Researcher: The target is a hydrogenase maturation protease from the Parcubacteria group, possibly just one domain of it, and the binder is a nanobody.

Target sequence: MDILVFGNTVYEPDSLPLKVLPDLRRQLPGNRFLTLDPNEEWDISGDLIVIDTVINLSEPTIFKSLNAFQTSPRCSTHDFDALAQLRLLDKLGRIGRVTVIGLPPQMSEAAASDFIATVLAEL

Starting nanobody: QVQLQESGGGVVGPGGSLRLACAFSGRTDGFYAMAWFRQTPGEERDFVAAINFRNGKLSYGDFVEGRFTITRDNAKNTVNLQMNFLKPEDTADYYCAAAVPVSGTKLKLYWGQGTQVTVSS

The predicted pose of the binder on its target:
Amino acid sequence: MDILVFGNTVYEPDSLPLKVLPDLRRQLPGNRFLTLDPNEEWDISGDLIVIDTVINLSEPTIFKSLNAFQTSPRCSTHDFDALAQLRLLDKLGRIGRVTVIGLPPQMSEAAASDFIATVLAEL
Amino acid sequence: QVQLQESGGGVVGPGGSLRLACAFSGRTDGFYAMAWFRQTPGEERDFVAAINFRNGKLSYGDFVEGRFTITRDNAKNTVNLQMNFLKPEDTADYYCAAAVPVSGTKLKLYWGQGTQVTVSS
């Protein structure tokens, strides 16, 4: 499973997905975890899981499509260019179904890791 | 090196028309697709239109509703966006993007600097 992890280590509220990434790689070695940005070569195709921080969430939330994620009231601080790139790839037919795991930024690393692992086991 | 330069932005009244152009240069052989996005302050970039260079397929954002047309001009190395029946909500910075193959199935995306469209009064 290709899993795209968004985040910015410099901006603290946007760092949670990157902080849990080492634990996720250890727990879920059968998955390909990718930390891509707009200036990198994107090697993604097929169905995709996205993990991102969403400031307005009070609890972790699963968005079943890019449209559901894009239209939700939120104030995300991740790179807008990365999301626009995903939307372009989707319109070009280069990716399949996208599921977004949205994390509240104040969620503990342990809780976030456990939630993500649970969600991925049920997919 | 891929370079993208948007032009054609400006101020127009409601119901008016504008034609945006994106001049592209660099590794122009092997482009996969080009697209237009738009952005208002504090919001994410929204998809406007795309043209797939491999098969000619056109795609439009839902808000376009037949008002915009994306075309490619091979002689000028431009991708153009004809915008008709403009509404105040079309006011935004418009960005050109290019998807370029780099190896195998990998794509790299390039972005222009944007051109402002204002639909007022």

Where is the site?

Modeller: It combines a helical surface, including target A84, Q85, L88, L89, K91 and L92, with loop residues such as E41, W42, D43, R74 and R94. Numbering is sequential along each chain, without an antibody scheme. All structures and binding outcomes here are computed, and none is measured.

Researcher: What does N52D do, in the nanobody's CDR2?

Modeller: The design is predicted to bind more tightly. N52 has no lasting target contact, whereas D52 rests against target L92, although binder Y32 lets go of target R94. A negative charge may suit a region bordered by target K91 and R94, but no salt bridge appears. This becomes the working design.

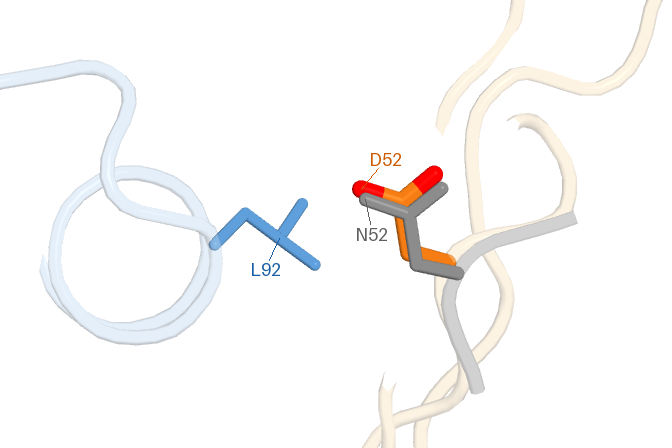
N52D beside target L92, with the old side chain gray, the new one orange and target residues blue. Here and below, any dashes link polar atoms that lie close in one sampled model; the text follows the consensus of the predictions, so the two can differ.

Researcher: And L107T, in CDR3?

Modeller: Predicted affinity falls, so L107 stays. Both residues form a backbone hydrogen bond with target W42, but the shorter threonine touches target L89 in place of R94. Binder T105 loses its backbone hydrogen bond to R94, and binder R54 comes close to that arginine, which may add repulsion.

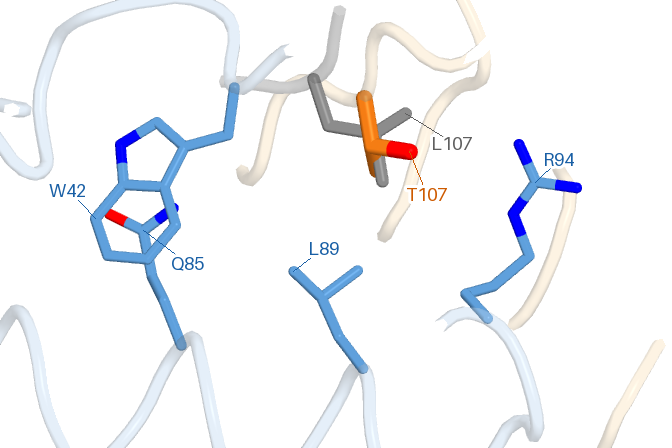
L107T with target W42, Q85, L89 and R94.

Researcher: What about R54S/S59W, both in CDR2?

Modeller: The pair is computed to be strongly unfavorable and is dropped. Originally R54 only grazes target L92, and S59 target K91. The variant cannot be placed reliably, so contacts don't reveal whether the lost arginine or the bulky tryptophan is responsible.

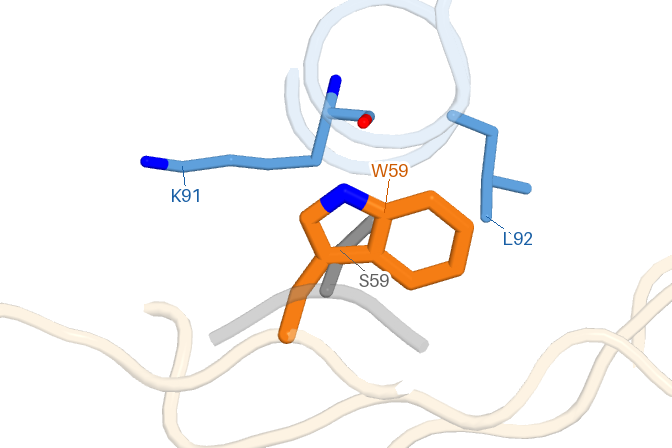
S59W with target K91 and L92.

Researcher: How does D52L fare?

Modeller: It is predicted to bind more weakly, and D52 remains. Leucine might seem a natural partner for target L92, which the aspartate touches, yet no dependable pose emerges. A hydrophobic neighbor alone is evidently a poor guide here.

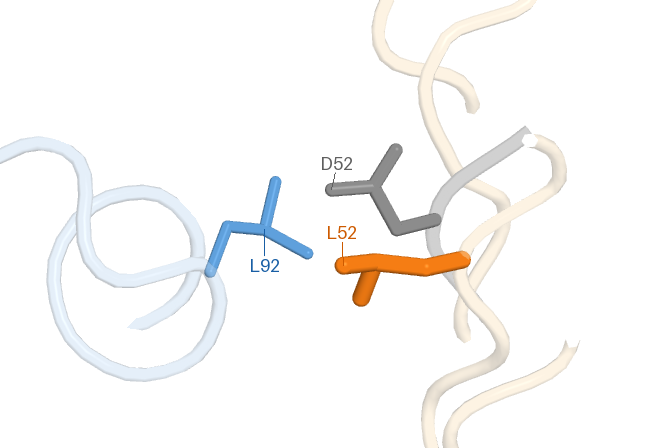
D52L with target L92.

Researcher: Suppose K57N in CDR2 comes together with L107V in CDR3?

Modeller: Predicted affinity drops, and neither is kept. K57 has no persistent target contact, while L107 holds target W42 through its backbone and lies against R94. The new binding arrangement is uncertain, and the two effects can't be separated.

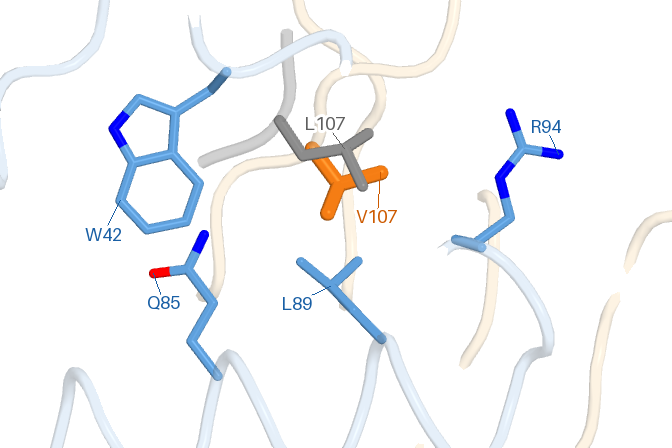
L107V with target W42, Q85, L89 and R94.

Researcher: What happens with L109M, further along CDR3?

Modeller: This substitution is computed to be favorable. In the working design L109 touches only target Q85, while methionine reaches both Q85 and L88. Its longer, flexible side chain probably covers more of the helix's nonpolar surface. M109 joins D52 in the working design.

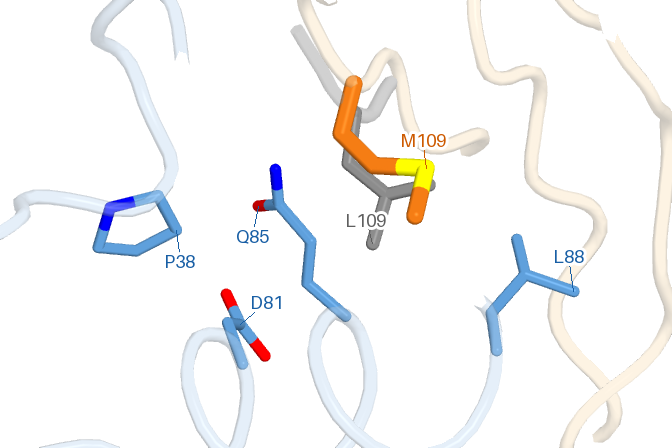
L109M with target P38, D81, Q85 and L88.

Researcher: With M109 present, what does L107T do?

Modeller: The design is predicted to bind much more weakly, so leucine stays. Threonine again keeps the backbone bond to target W42 and trades R94 for L89. Binder R54 approaches the like-charged R94, and binder Y32 leaves target L92. Binder K108 gains a hydrogen bond to the target's N39 backbone and contact with E41, apparently without making up the difference.

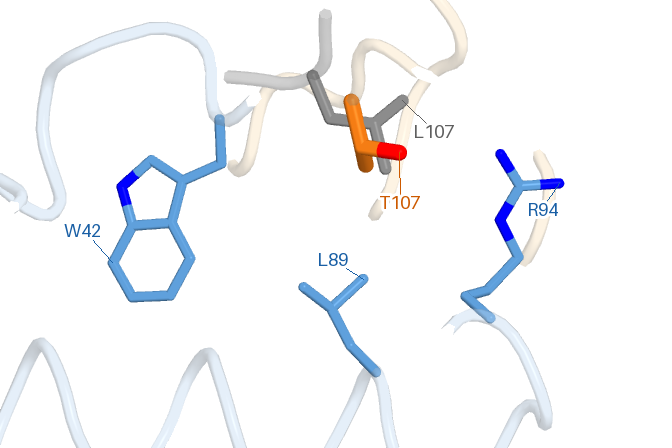
L107T with target W42, L89 and R94.

Researcher: And D52S?

Modeller: Predicted affinity falls, and the aspartate is retained. Serine, like the original asparagine, makes no sustained contact with target L92. Since asparagine is about the size of aspartate, the charge may matter as well as the reach.

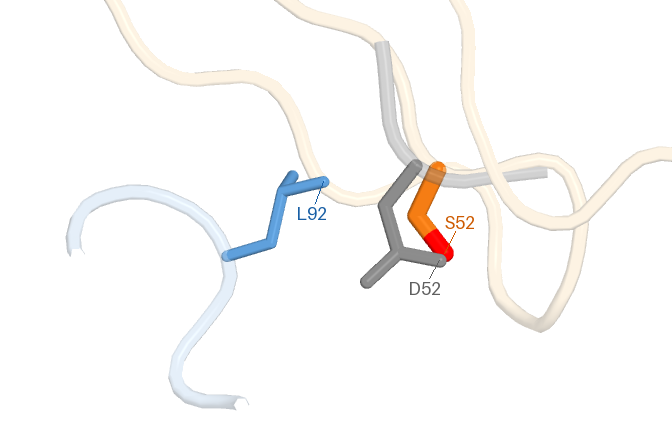
D52S with target L92.

Researcher: What about Y32F in CDR1 with K106L in CDR3?

Modeller: Predicted affinity is essentially unchanged, and the working design stands. The pose shifts: F32 touches target L89 and R94 as well as the L92 that tyrosine contacts. Position 106 moves from the acidic target E41 and D43 to the nonpolar P38 and W42, in keeping with its new chemistry. Elsewhere, binder A33 switches from target L92 to L88, which binder A35 and F37 release. Gains and losses seem to cancel.

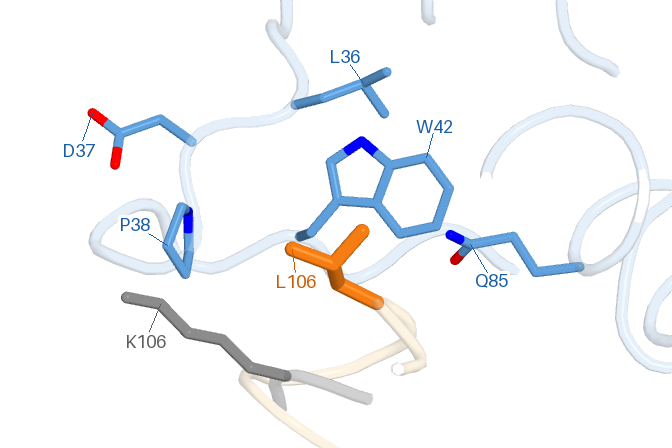
K106L with target L36, D37, P38, W42 and Q85, the old binder laid onto the new pose.

Researcher: How about V102P, in CDR3?

Modeller: It is computed to be unfavorable, so valine stays. Both residues touch target E41, but binder L107 slips from target R94 to L89. Proline's constrained backbone may reshape the loop enough to disturb a contact several residues away.

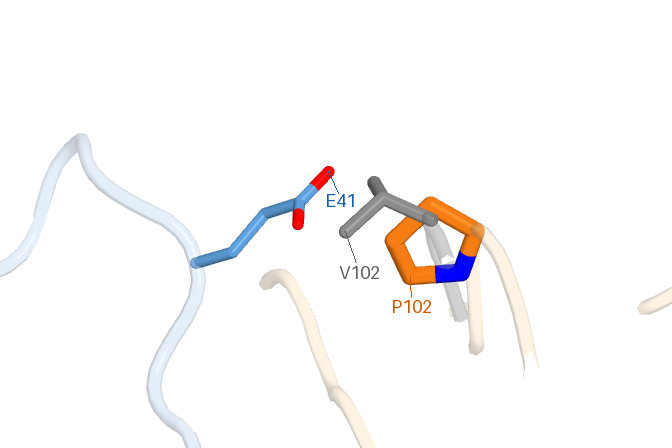
V102P with target E41.

Researcher: What does A33N do in CDR1?

Modeller: The design is predicted to bind more weakly and is set aside. Asparagine keeps alanine's contact with target L92 and adds a hydrogen bond to its backbone. However, binder Y32 loses L92, A35 loses target L88, and F37 exchanges target A84 for R87. Despite some new contacts nearby, the larger polar side chain seems to unsettle the fit along the helix.

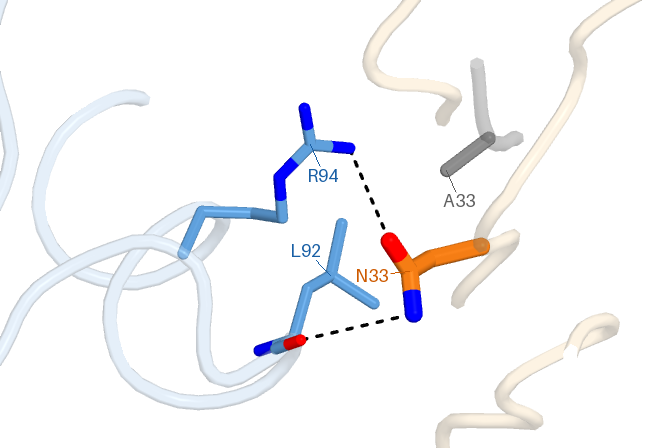
A33N with target L92 and R94.

Researcher: And L107E?

Modeller: Predicted affinity declines, and L107 remains. Glutamate preserves the backbone bond to target W42, touches L89 and forms a salt bridge with R94. But binder T105 loses its backbone bond to R94, and binder R54 draws near that positive charge. The salt bridge apparently cannot replace leucine's nonpolar fit against the arginine.

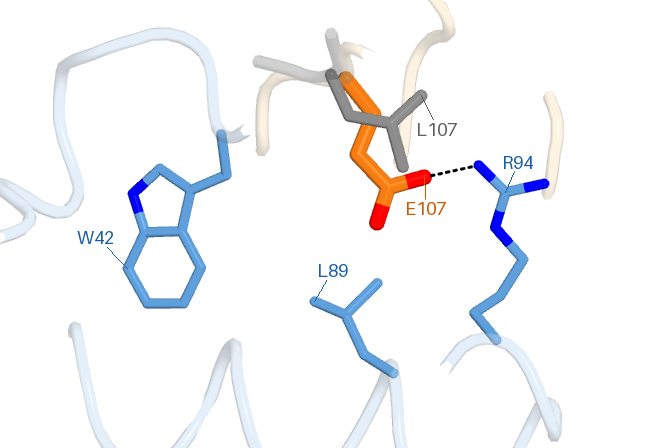
L107E with target W42, L89 and R94.

Researcher: What about A50S, in CDR2?

Modeller: Predicted binding stays about level, and alanine is kept. A50 just brushes target L88; serine brushes L88 and K91, while binder S59 settles against K91. An added hydroxyl at such a marginal contact seems to matter little.

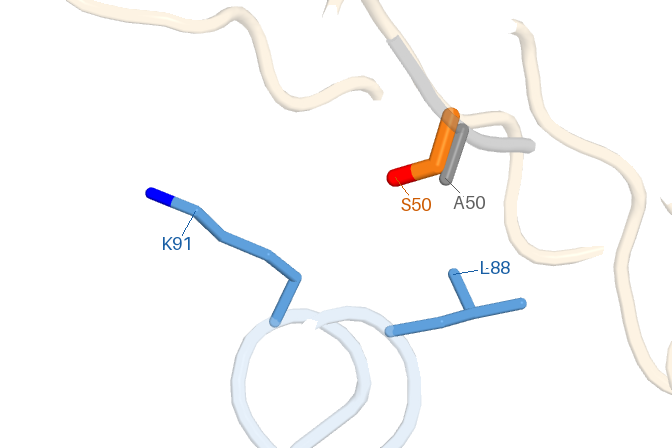
A50S with target L88 and K91.

Researcher: How does Y32N fare in CDR1?

Modeller: The substitution is computed to be unfavorable and is not adopted. Tyrosine lies against target L92, whereas asparagine only skims R94. Binder K108 gains a hydrogen bond to the target's N39 backbone, but losing the ring's cover over the leucine probably costs more.

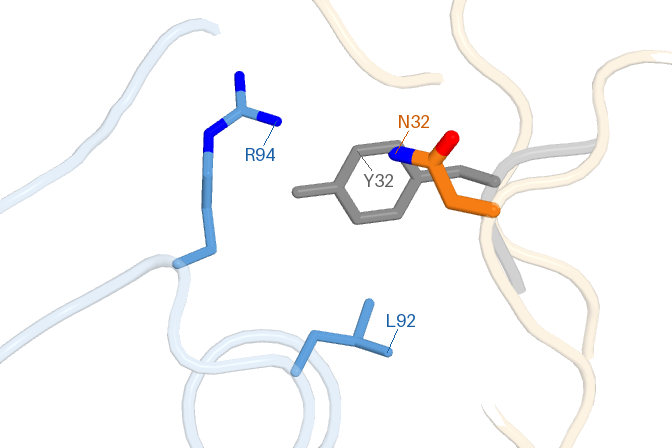
Y32N with target L92 and R94.

Researcher: What happens with A99L/M109F, both in CDR3?

Modeller: Predicted affinity rises, and both enter the working design. Position 99 stays peripheral, exchanging a faint contact with target L88 for faint ones with L89 and L92. F109 keeps methionine's contacts with target Q85 and L88 and adds W42 and L89, spanning helix and loop. Binder framework residue W111 also gains contact and a hydrogen bond with Q85. The ring looks like the larger contributor, though this pair alone can't establish that.

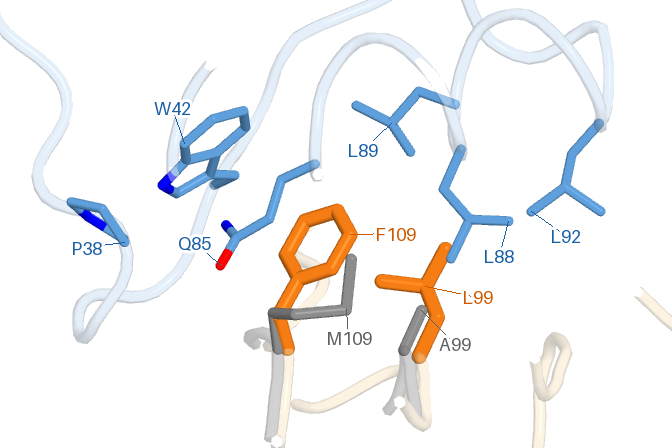
A99L/M109F with target P38, W42, Q85, L88, L89 and L92.

Researcher: And F109L, with L99 left in place?

Modeller: That design is predicted to bind more weakly, so F109 stays. Leucine retains only target Q85, losing W42, L88 and L89, and binder W111 loses its hold on Q85, even as binder L99 gains L88. This isolates phenylalanine's predicted advantage over leucine, probably from filling the space between helix and loop. The separate value of L99 remains unknown.

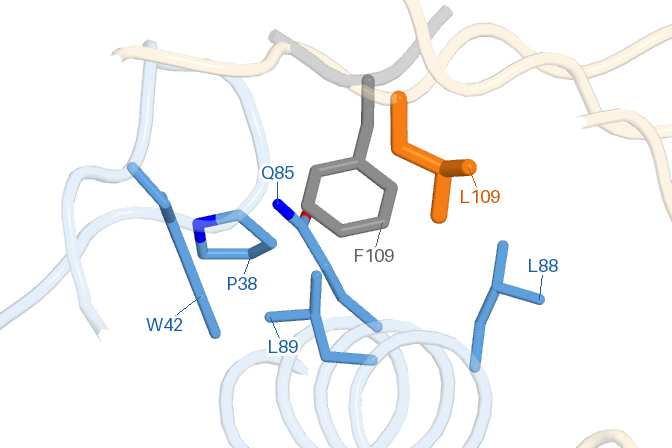
F109L with target P38, W42, Q85, L88 and L89.

Researcher: What about A33L in CDR1 with L107R in CDR3?

Modeller: Predicted affinity falls sharply, and both are discarded. A33 normally sits against target L92, and L107 engages W42 and R94, but the variant has no trustworthy pose. Crowding at 33 and repulsion between R107 and target R94 are both plausible, and neither is demonstrated.

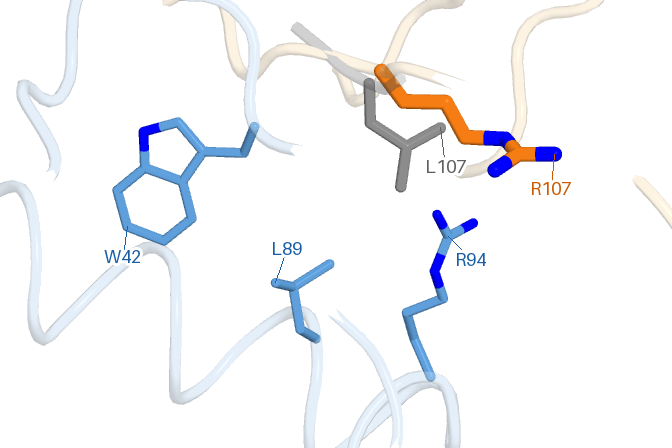
L107R with target W42, L89 and R94, the variant laid onto the earlier design's pose.

Researcher: And L107V/F109M?

Modeller: The combination is computed to be unfavorable, leaving the working design as it is. Valine keeps the backbone bond to target W42 and leans on that residue, but gives up R94. Methionine holds target Q85 and L88 without the ring's reach to W42 and L89. Binder T105 also loses its bond to R94, which binder R54 approaches. Either substitution could contribute.

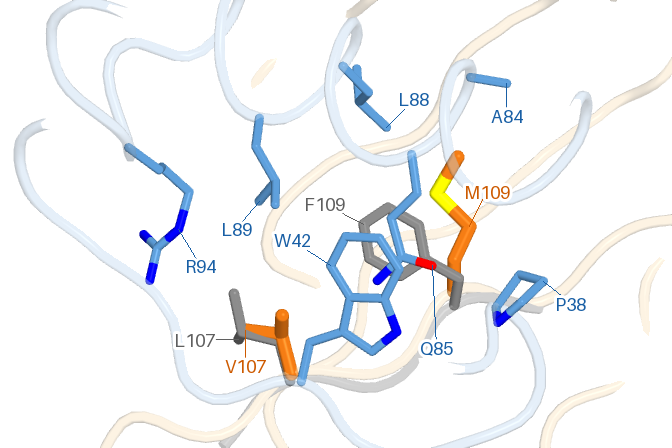
L107V/F109M with target P38, W42, A84, Q85, L88, L89 and R94.

Researcher: Which design comes out best overall?

Modeller: The one carrying N52D/A99L/L109F relative to the start. It is predicted to bind far more tightly than the starting nanobody, and its interface is modelled with confidence.

Final sequence: QVQLQESGGGVVGPGGSLRLACAFSGRTDGFYAMAWFRQTPGEERDFVAAIDFRNGKLSYGDFVEGRFTITRDNAKNTVNLQMNFLKPEDTADYYCAALVPVSGTKLKFYWGQGTQVTVSS

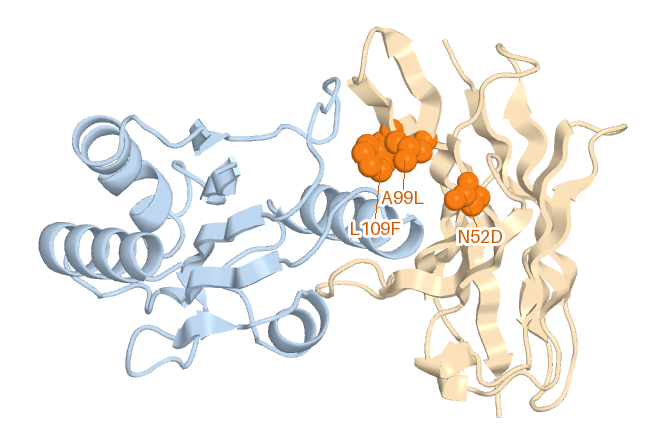
The final complex, with the target pale blue, the binder pale orange and side chains that differ from the start as orange spheres.

Researcher: So what does this target want from a binder?

Modeller: The predictions favor nonpolar cover along its helix, joined to a CDR3 that pairs with the backbone of target W42. At binder position 109 they favor a large aromatic side chain reaching target W42, Q85, L88 and L89. At 107 they favor leucine against target R94; the backbone bond survives with other residues there, but seems insufficient alone. Around target L92, they favor aspartate at binder 52, a small alanine at 33 and an aromatic ring at 32.

The binder's framework supplies the rest, although no substitution tests it: F37 and W111 cover the helix, and E44 and R45 form salt bridges with target R74 and D81, respectively.

The predictions argue against threonine or glutamate at 107, proline at 102, asparagine at 32 or 33, and leucine or serine at 52. They also suggest caution with changes that bring binder R54 close to target R94, or that gain a hydrogen bond or salt bridge at the expense of the surrounding nonpolar fit.